# An antibody Fv against a Mycoplasma ovis PLD domain protein

The starting design is an antibody Fv set against a restriction endonuclease PLD domain-containing protein from Mycoplasma ovis. Its heavy chain (HC) rests mainly on helices, while its light chain (LC) lies along neighboring loops. All structures and binding outcomes here come from computer prediction, and none was measured in an experiment.

Target, possibly one domain of the protein: MEDEVLVTSICTFLEEQEQELLNDRFREELKKSDRLEISVGFCSYESLRELEKLILQMNIKKVCVILGMYYFNGFPEPLHKFTLEMNERWMKAGIGEIRLVHAWKYHVKLYCFFRNNQIFSAIFGSPNLSFLTERPVNHKAQKEMACLIKEPKNSQVFQNI

Starting design: VH: EVQLVESGGGLVQPGGSLRLSCAASGFSLSDYSIHWVRQAPGKGLEWVAYILTYIDETDYADSVKGRFTISADTSKNTAYLQMNSLRAEDTAVYYCSRPRTPLRAVGYFAYWGQGTLVTVSS VL: DIQMTQSPSSLSASVGDRVTITCRASQAIDKYLAWYQQKPGKAPKLLIYAASKLQSGVPSRFSGSGSGTDFTLTISSLQPEDFATYYCQSSYKEATFGQGTKVEIK

Here is the predicted structure of the unmutated complex.
């Protein structure tokens, strides 16, 4: 169980427990992947830039990013412009797209990793994309957690999502 | 029209250095990766290195790591391959090439230069 | 790393023949495969991309098929200008070429 629980930062005053960084594991799963599907509520400028670099470095063939809360909560203009420009580059290059959910609020934080048209792992939990640029060590008790699900098509929990 | 023109090949002694150039036209190096692919006499194609300036990314074949350096000058729309510590097995025709689509670090090589011959002989 | 193996290494054929060349990847690469033609003293020329899509300007007698690990280039009616060496290349995670197949006049 502990090997499947991921944290956004290491909590130094809780060193009694083994902790695995979401950032490190996300990159490991992405390296094995040829396709990525992400659903988050929000993102930052820095995290989107880092995601784009990883996608290009690792030669990820297809990417879909769903942003679930901006239609209802408002999309800050500088971030909105950046996102539109990035989407245009991705579509022109055949990489993928960034979508806004506008039919209803979409709170799911889900990261799905594919190889050869088959999902082989997924990360589900509270973190938005900002973990990609966060520090690996947190001197305060502030962290978010996620679960890694291997072979999620065989998981009852994943099938219900 | 998309064109790639290699230059800088020649005869060099083992241990020597040479710099190849790949002048690109009809597209921007800021949008597409550039690759070097070589072919030893009578042999097949071997990928050597690429540069993707959009994310400041380079990579090299194991056979040339530490000896070759790829770079680009986007203002001149030209890529370079600096080859140091040359060996006899580096003797080949060196082609520069560009993928079909932008932003890809690896792709389908749709455009090729004419090639430039590098001969390393003792 | 992905290894690309072509068969045969060479073949002899006559004008008008149907020619088939195969390429096998050491692991699944979906359809991320290209075929190239190279004539002596010339740069390679892209024929097929994405396993089966014909590059602009390439005659329709060339076709590609396959996915996963097994791929085929077919020339339906060989022409005099088709005598050349053919290479497959994986574009999945890294650029890896097959060793080549030489097509010679019989």
């Amino acid at each position: 169980m502990e090997d499947e629980v991921l944290v956004t930062s290491i909590c130094t005053f809780l060193e009694e427990q083994e902790q695995e960084l979401l950032n490190d594991r996300f990159r490991e799963e992405l390296k094995k992947s040829d396709r990525l599907e992400i659903s988050v509520g929000f993102c930052s400028y820095e995290s989107l830039r880092e995601l784009e670099k990883l996608i290009l470095q690792m030669n990820i063939k297809k990417v879909c990013v769903i942003l679930g809360m901006y239609y209802f909560n408002g999309f800050p203009e500088p971030l909105h412009k950046f996102t539109l420009e990035m989407n245009e580059r991705w579509m022109k290059a055949g990489i993928g797209e960034i979508r806004l959910v506008h039919a209803w609020k979409y709170h799911v934080k889900l990261y799905c990793f594919f190889r050869n048209n088959q999902i082989f792992s997924a990360i589900f939990g509270s973190p938005n994309l900002s973990f990609l640029t966060e520090r690996p060590v947190n001197h305060k008790a502030q962290k978010e957690m996620a679960c890694l699900i291997k072979e999620p098509k065989n998981s009852q929990v994943f099938q219900n999502i | 029209e998309v064109q790639l023109v290699e230059s800088g090949g020649g005869l060099v002694q083992p241990g020597g250095s040479l710099r190849l150039s790949c002048a690109a036209s009809g597209f921007s190096l800021s949008d597409y990766s550039i690759h070097w692919v070589r072919q030893a006499p009578g042999k097949g194609l071997e990928w050597v290195a690429y540069i993707l300036t959009y994310i400041d990314e380079t990579d090299y074949a194991d056979s040339v790591k530490g000896r070759f350096t790829i770079s680009a000058d986007t203002s001149k729309n030209t890529a370079y391959l600096q080859m140091n510590s040359l060996r006899a097995e580096d003797t080949a025709v060196y082609y520069c090439s560009r993928p079909r689509t932008p932003l890809r670090a690896v792709g389908y090589f749709a455009y090729w230069g004419q090639g430039t011959l590098v001969t390393v002989s003792s | 790393d992905i290894q690309m193996t072509q068969s045969p290494s060479s073949l002899s054929a006559s004008v008008g023949d149907r020619v088939t060349i195969t390429c096998r990847a050491s692991q699944a690469i979906d359809k991320y495969l290209a075929w190239y033609q190279q004539k002596p003293g010339k740069a390679p020329k892209l024929l097929i991309y994405a396993a089966s899509k014909l590059q602009s300007g390439v005659p329709s007698r060339f076709s590609g098929s396959g996915s996963g690990t097994d791929f085929t280039l077919t020339i339906s009616s060989l022409q005099p200008e088709d005598f050349a060496t053919y290479y497959c290349q994986s574009s999945y995670k890294e650029a890896t070429f097959g060793q080549g197949t030489k097509v010679e006049i019989k």

Numbering is sequential along each chain, not by an antibody scheme. Binder residues carry HC or LC, and all others belong to the target.

CDR-H2 meets the helix around Leu56, CDR-H3 lies against Ala93 and Ile95, and CDR-L3 hydrogen-bonds to Asp34, Asn59 and Lys61. Each mutant is built on and compared with the working design, the best so far.

## The helical face and its neighboring loops

HC Y54I and HC I55L come together. HC Tyr54 hydrogen-bonds to Glu52 and Arg89 and leans on Leu56, while HC Ile55 touches Lys53, Leu56 and Gln57. In the prediction, the pair appears to compromise binding severely. The model cannot place the Fv reliably, perhaps because isoleucine cannot make the tyrosine's hydrogen bonds.

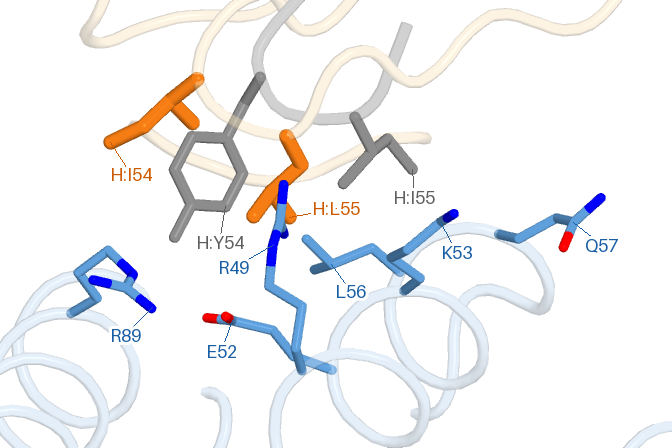
HC Y54I and HC I55L near Glu52, Leu56 and Arg89, with old side chains gray, new ones orange and target residues blue. These views use one predicted model apiece and draw its polar contacts as dashes; some don't hold up in repeat predictions, and the text doesn't count them.

HC T101I changes a residue without a steady contact, and HC L103V shortens one resting on Ala93 and Ile95. In two words, predicted binding is much worse. No dependable arrangement emerges. Valine may be too short for this nonpolar patch, though either mutation could be responsible.

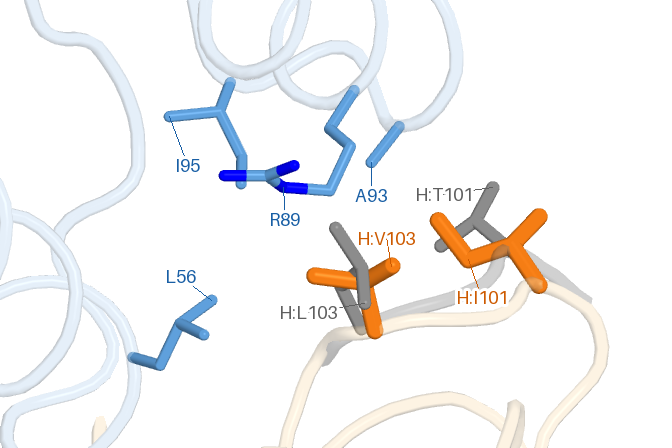
HC T101I and HC L103V beside Ala93 and Ile95.

HC I55M alters the contact with Lys53, Leu56 and Gln57, while LC K93Y replaces a lysine that hydrogen-bonds to the backbone of Lys31, Ser33 and Met58. Put simply, this Fv is expected to stick far less tightly. Its placement becomes uncertain, possibly because tyrosine cannot engage several backbone carbonyls as lysine can.

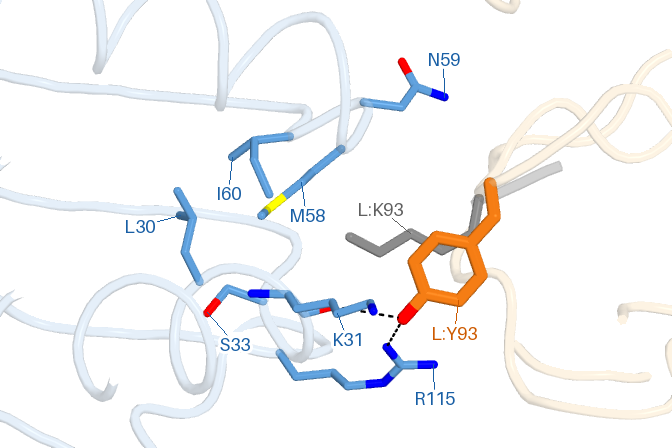
LC K93Y near Lys31, Ser33 and Met58.

HC L103I reshapes the leucine on Ala93 and Ile95, and LC S91T changes a residue whose backbone bonds to Asn59 and Lys61. Under these mutations, the modelled interface becomes stronger, and both enter the working design. HC Ile103 additionally reaches Leu56 and Arg89, HC Arg104 settles against Ile95, and LC Thr91 keeps the backbone bonds. Broader packing is a plausible cause, but neither mutation is tested alone.

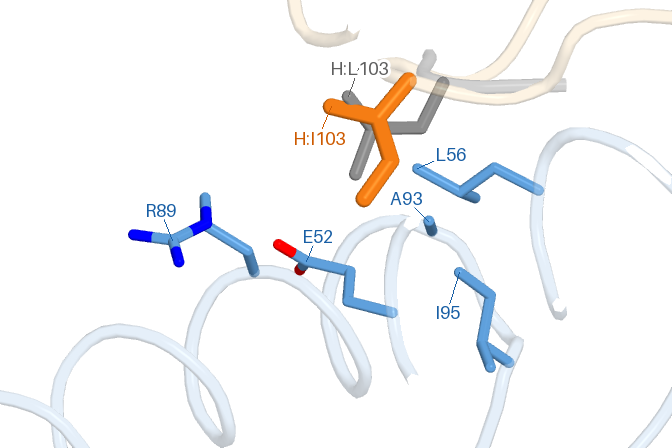
HC L103I among Leu56, Arg89, Ala93 and Ile95.

LC D30N removes a charge that grazes Asn116 and Asn117, and LC Y32F takes the hydroxyl off a ring lying on Lys61. The pair appears to compromise predicted binding. Both positions keep their contacts, leaving the decline unexplained.

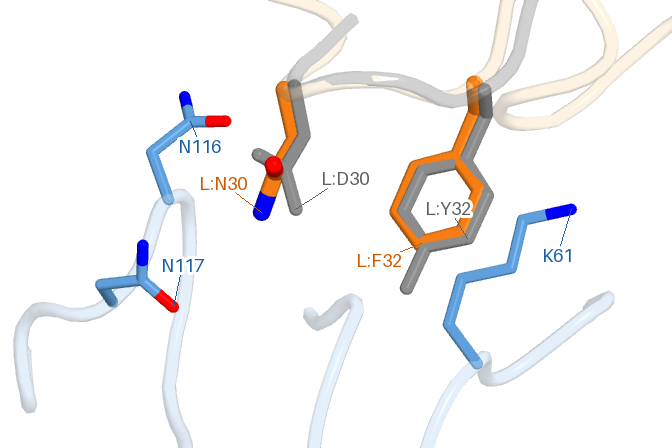
LC D30N and LC Y32F with Lys61, Asn116 and Asn117.

HC Y54L replaces the tyrosine bonded to Glu52 and Arg89, and HC I55Y enlarges its neighbor on Lys53 and Leu56. In a word, the computed result is worse. HC Leu54 retains only Leu56, while HC Tyr55 spreads to Arg49 and hydrogen-bonds to Glu52. These gains apparently cannot replace what HC Tyr54 supplies.

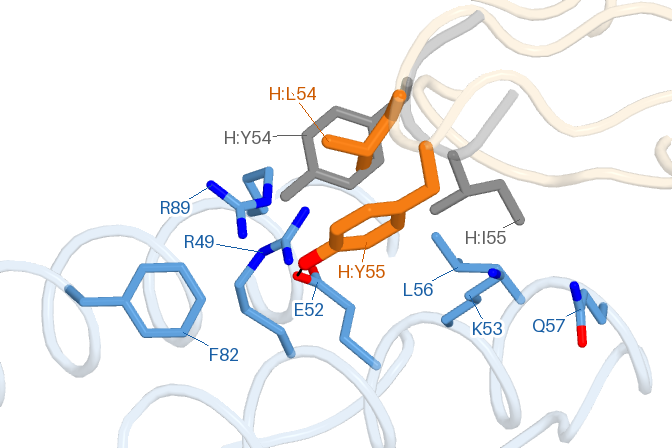
HC Y54L and HC I55Y near Arg49, Glu52, Leu56 and Arg89.

HC P102R changes a proline now touching Lys92 and Ala93, and HC I103F changes the isoleucine among Leu56, Arg89, Ala93 and Ile95. Simply put, the predicted grip is far looser. The model finds no trustworthy fit. Arginine may be repelled by Lys92, or phenylalanine may crowd the patch.

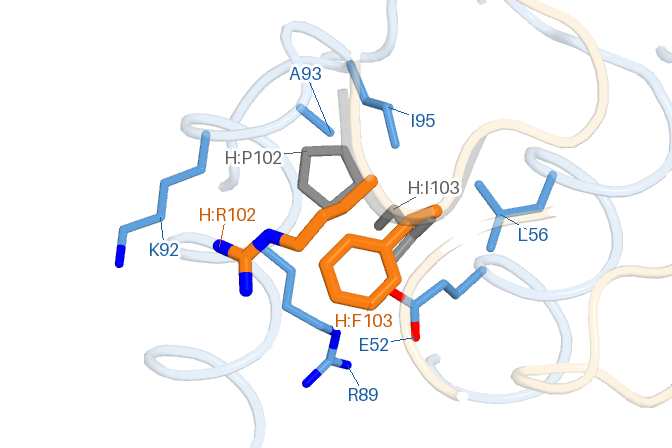
HC P102R and HC I103F near Leu56, Arg89, Lys92 and Ala93.

HC Y54L returns with LC K93H, altering the partners of Glu52 and Arg89 and of the Ser33 and Met58 backbone. Under this pair, the interface is expected to weaken. HC Leu54 touches Arg89 without hydrogen bonding, and LC His93 only skims its surroundings. Lost hydrogen bonds at either site could explain it.

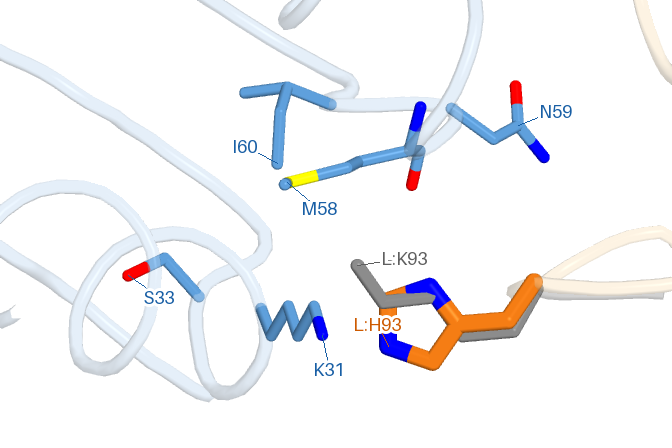
LC K93H beside Lys31, Ser33, Met58 and Asn59.

HC E57Y replaces a glutamate that touches and hydrogen-bonds to Gln57. According to the model, it appears to boost binding, and the working design takes it on. HC Tyr57 lies against Gln57 without the hydrogen bond. A neutral ring may cover this spot at a lower cost in shed water than a carboxylate.

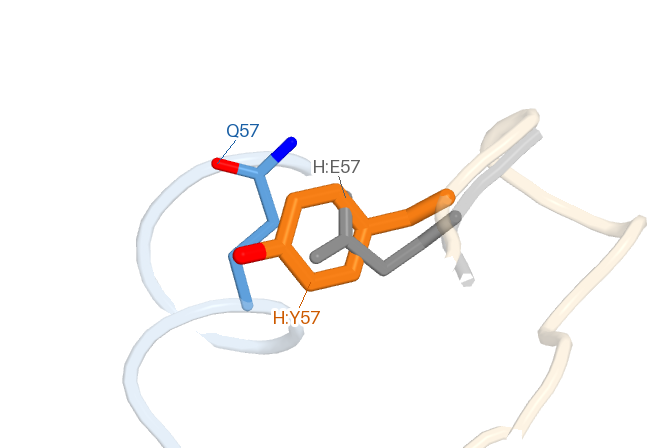
HC E57Y next to Gln57.

## Around Asn59, Lys61 and Ala93

LC Y32R replaces the ring on Lys61, and LC Y92F alters a tyrosine that rests on and hydrogen-bonds to Asp34. Summed up briefly, the prediction is much worse. No reliable complex results. Repulsion from Lys61 and loss of the hydroxyl that serves Asp34 are both plausible causes.

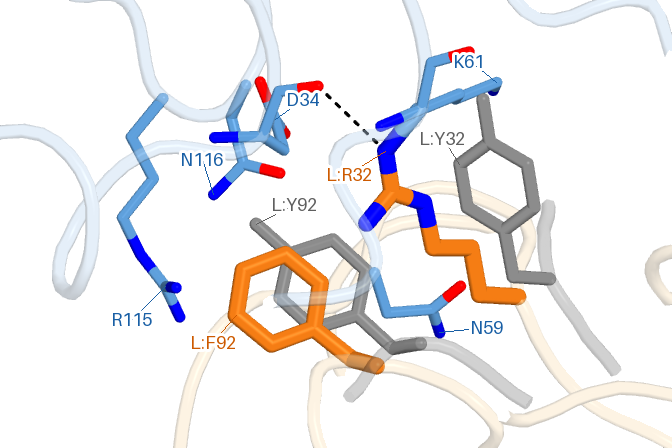
LC Y32R and LC Y92F with Asp34, Asn59 and Lys61.

HC A105Y enlarges an alanine that just brushes Leu56. Put simply, it makes the modelled Fv stick less tightly. The tyrosine reaches Asn59, but a hydrogen bond from LC Gln27 to Arg115 disappears, suggesting that the bulk shifts the Fv.

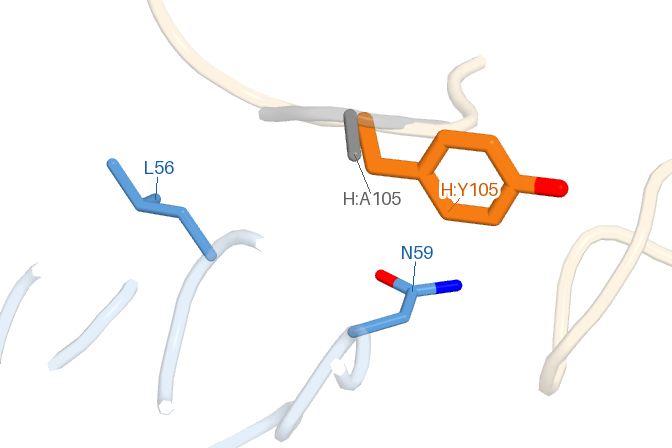
HC A105Y near Leu56 and Asn59.

HC P102Y replaces a proline now only grazing Ala93. With it, HC R104I removes an arginine that touches Ile95 and bonds to the backbone of Ile60, Lys61 and Gly94, close to Lys61's positive charge. Under the two mutations, the predicted interface becomes stronger, and both are carried forward. HC Tyr102 lies on Arg89 and Lys92, and HC Thr101 meets Ala93, although HC Ile104 makes little contact and HC Ile103 leaves Arg89 and Ile95. Aromatic packing on long cationic side chains, relief of repulsion, or both may outweigh the losses.

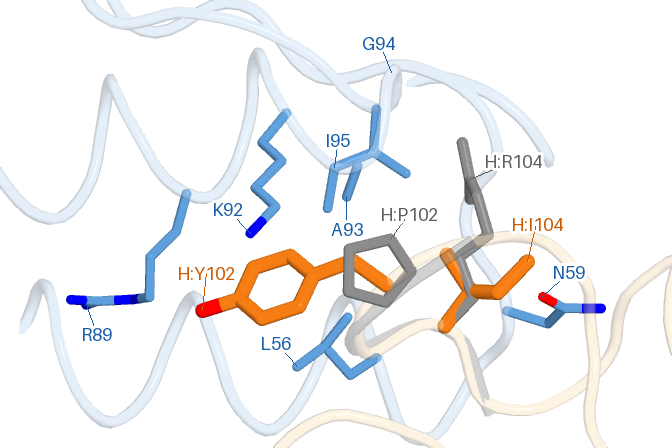
HC P102Y and HC R104I near Arg89, Lys92, Ala93 and Ile95.

## CDR-L1 and the CDR-H3 flank

LC Y32S trims away the ring on Lys61. In the model, it appears to be neutral, and the working design keeps tyrosine. Serine hardly reaches Lys61 and LC Tyr92 loses its backbone bond there, so the ring seems dispensable in this setting.

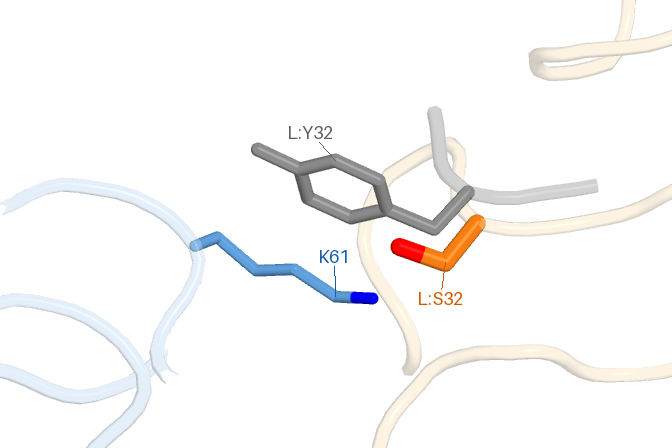
LC Y32S beside Lys61.

LC Y32R, this time alone, replaces that same ring on Lys61. The word for its predicted binding is worse. Arginine touches Lys61, bringing like charges together, and LC Tyr92 again loses its backbone bond. Since serine tolerates that loss, repulsion is the likelier cause.

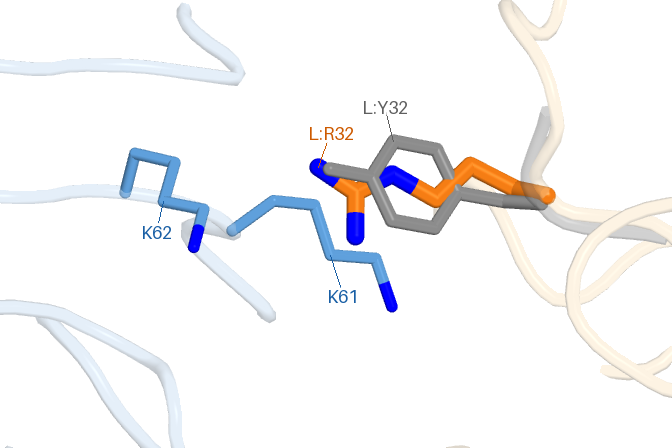
LC Y32R with Lys61 and Lys62.

LC I29H changes a residue with no consistent target contact. Put simply, the Fv is expected to stick about as before, and the mutation is set aside. Histidine brushes Asn116. The LC Ala28 backbone gains a bond to Asn116 while the LC Lys93 backbone loses one to Asn59, perhaps an even trade.

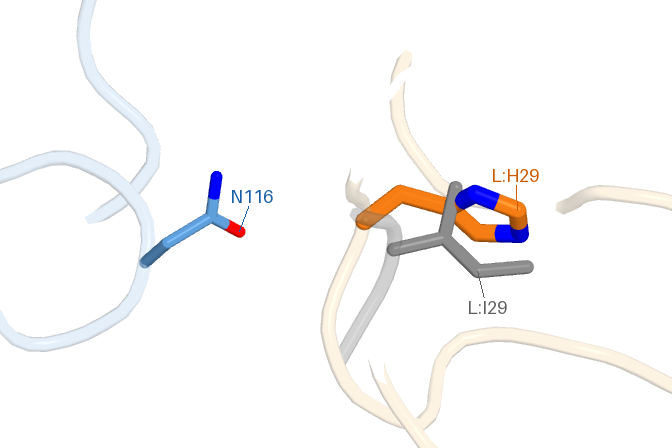
LC I29H near Asn116.

LC A28S adds a hydroxyl to an alanine skimming Asn116. Under it, the computed interface becomes neither clearly stronger nor weaker, so alanine stays. Serine hydrogen-bonds to Asn116 and LC Gln27 regains Arg115, but such peripheral bonds may merely replace bonds to water.

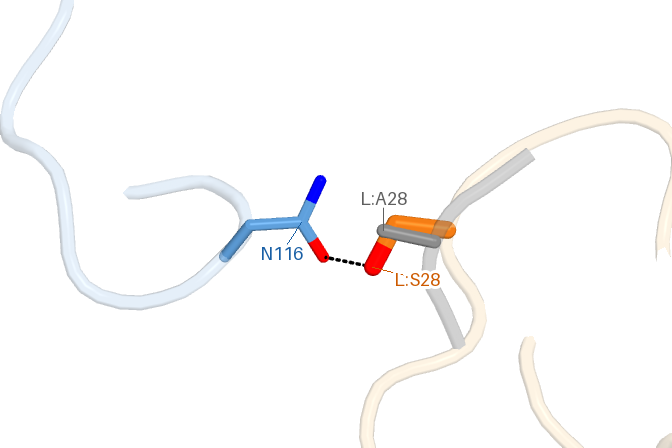
LC A28S near Asn116.

HC I104V shortens a residue lightly touching Ala93 and Ile95, and HC A105W enlarges the alanine near Leu56. By the model's account, the pair appears to compromise binding. Valine rests on Ile95 and tryptophan on Asn59, while LC Lys93 loses its backbone bond to Asn59. As with HC A105Y, bulk may disturb the light chain's hold, though the valine could contribute.

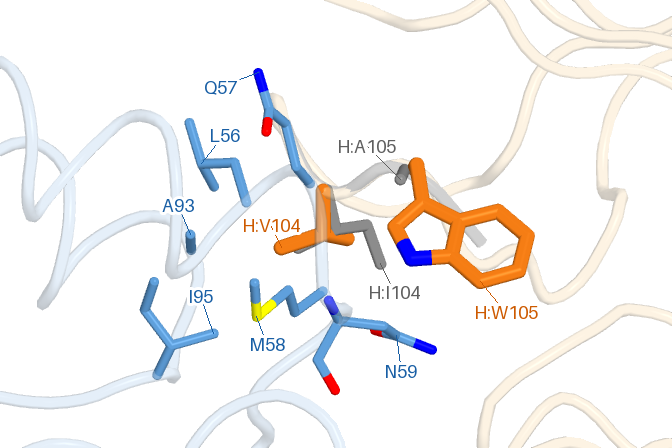
HC I104V and HC A105W near Leu56, Asn59, Ala93 and Ile95.

## The whole interface

The best design carries HC E57Y, HC P102Y, HC L103I, HC R104I and LC S91T. It is predicted to bind far better than the start, with a confidently modelled interface.

Final design: VH: EVQLVESGGGLVQPGGSLRLSCAASGFSLSDYSIHWVRQAPGKGLEWVAYILTYIDYTDYADSVKGRFTISADTSKNTAYLQMNSLRAEDTAVYYCSRPRTYIIAVGYFAYWGQGTLVTVSS VL: DIQMTQSPSSLSASVGDRVTITCRASQAIDKYLAWYQQKPGKAPKLLIYAASKLQSGVPSRFSGSGSGTDFTLTISSLQPEDFATYYCQSTYKEATFGQGTKVEIK

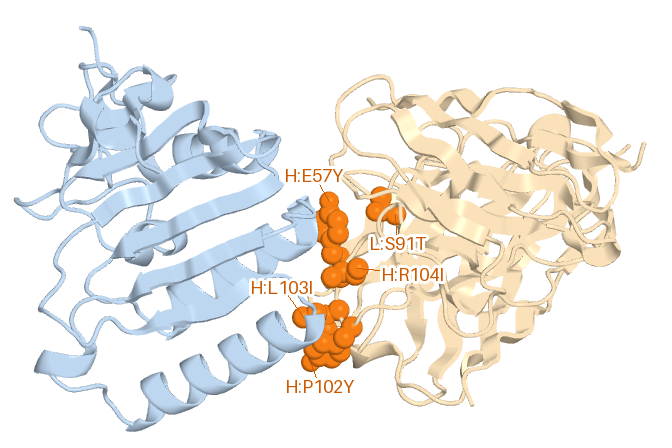
The final complex, with the target pale blue, the binder pale orange and side chains that differ from the start as orange spheres.

On the helices, the predictions favor aromatic and branched nonpolar side chains: HC Tyr54 bonding to Glu52 and Arg89, HC Ile55 and HC Ile103 around Leu56, and HC Tyr57 on Gln57. They also favor HC Tyr102 on Arg89 and Lys92 together with uncharged HC Ile104. Along the loops they favor hydrogen bonding, from the CDR-L3 backbone to Asn59 and Lys61, from LC Tyr92 to Asp34, and from LC Lys93 to the Ser33 and Met58 backbone. Much of this evidence comes from paired mutations, so individual contributions remain uncertain.

The predictions disfavor arginine facing Lys61 from LC position 32, large rings at HC position 105, and the tested combinations that replace HC Tyr54, LC Tyr92 or LC Lys93. Extra hydrogen bonds to Asn116 bring no clear predicted gain.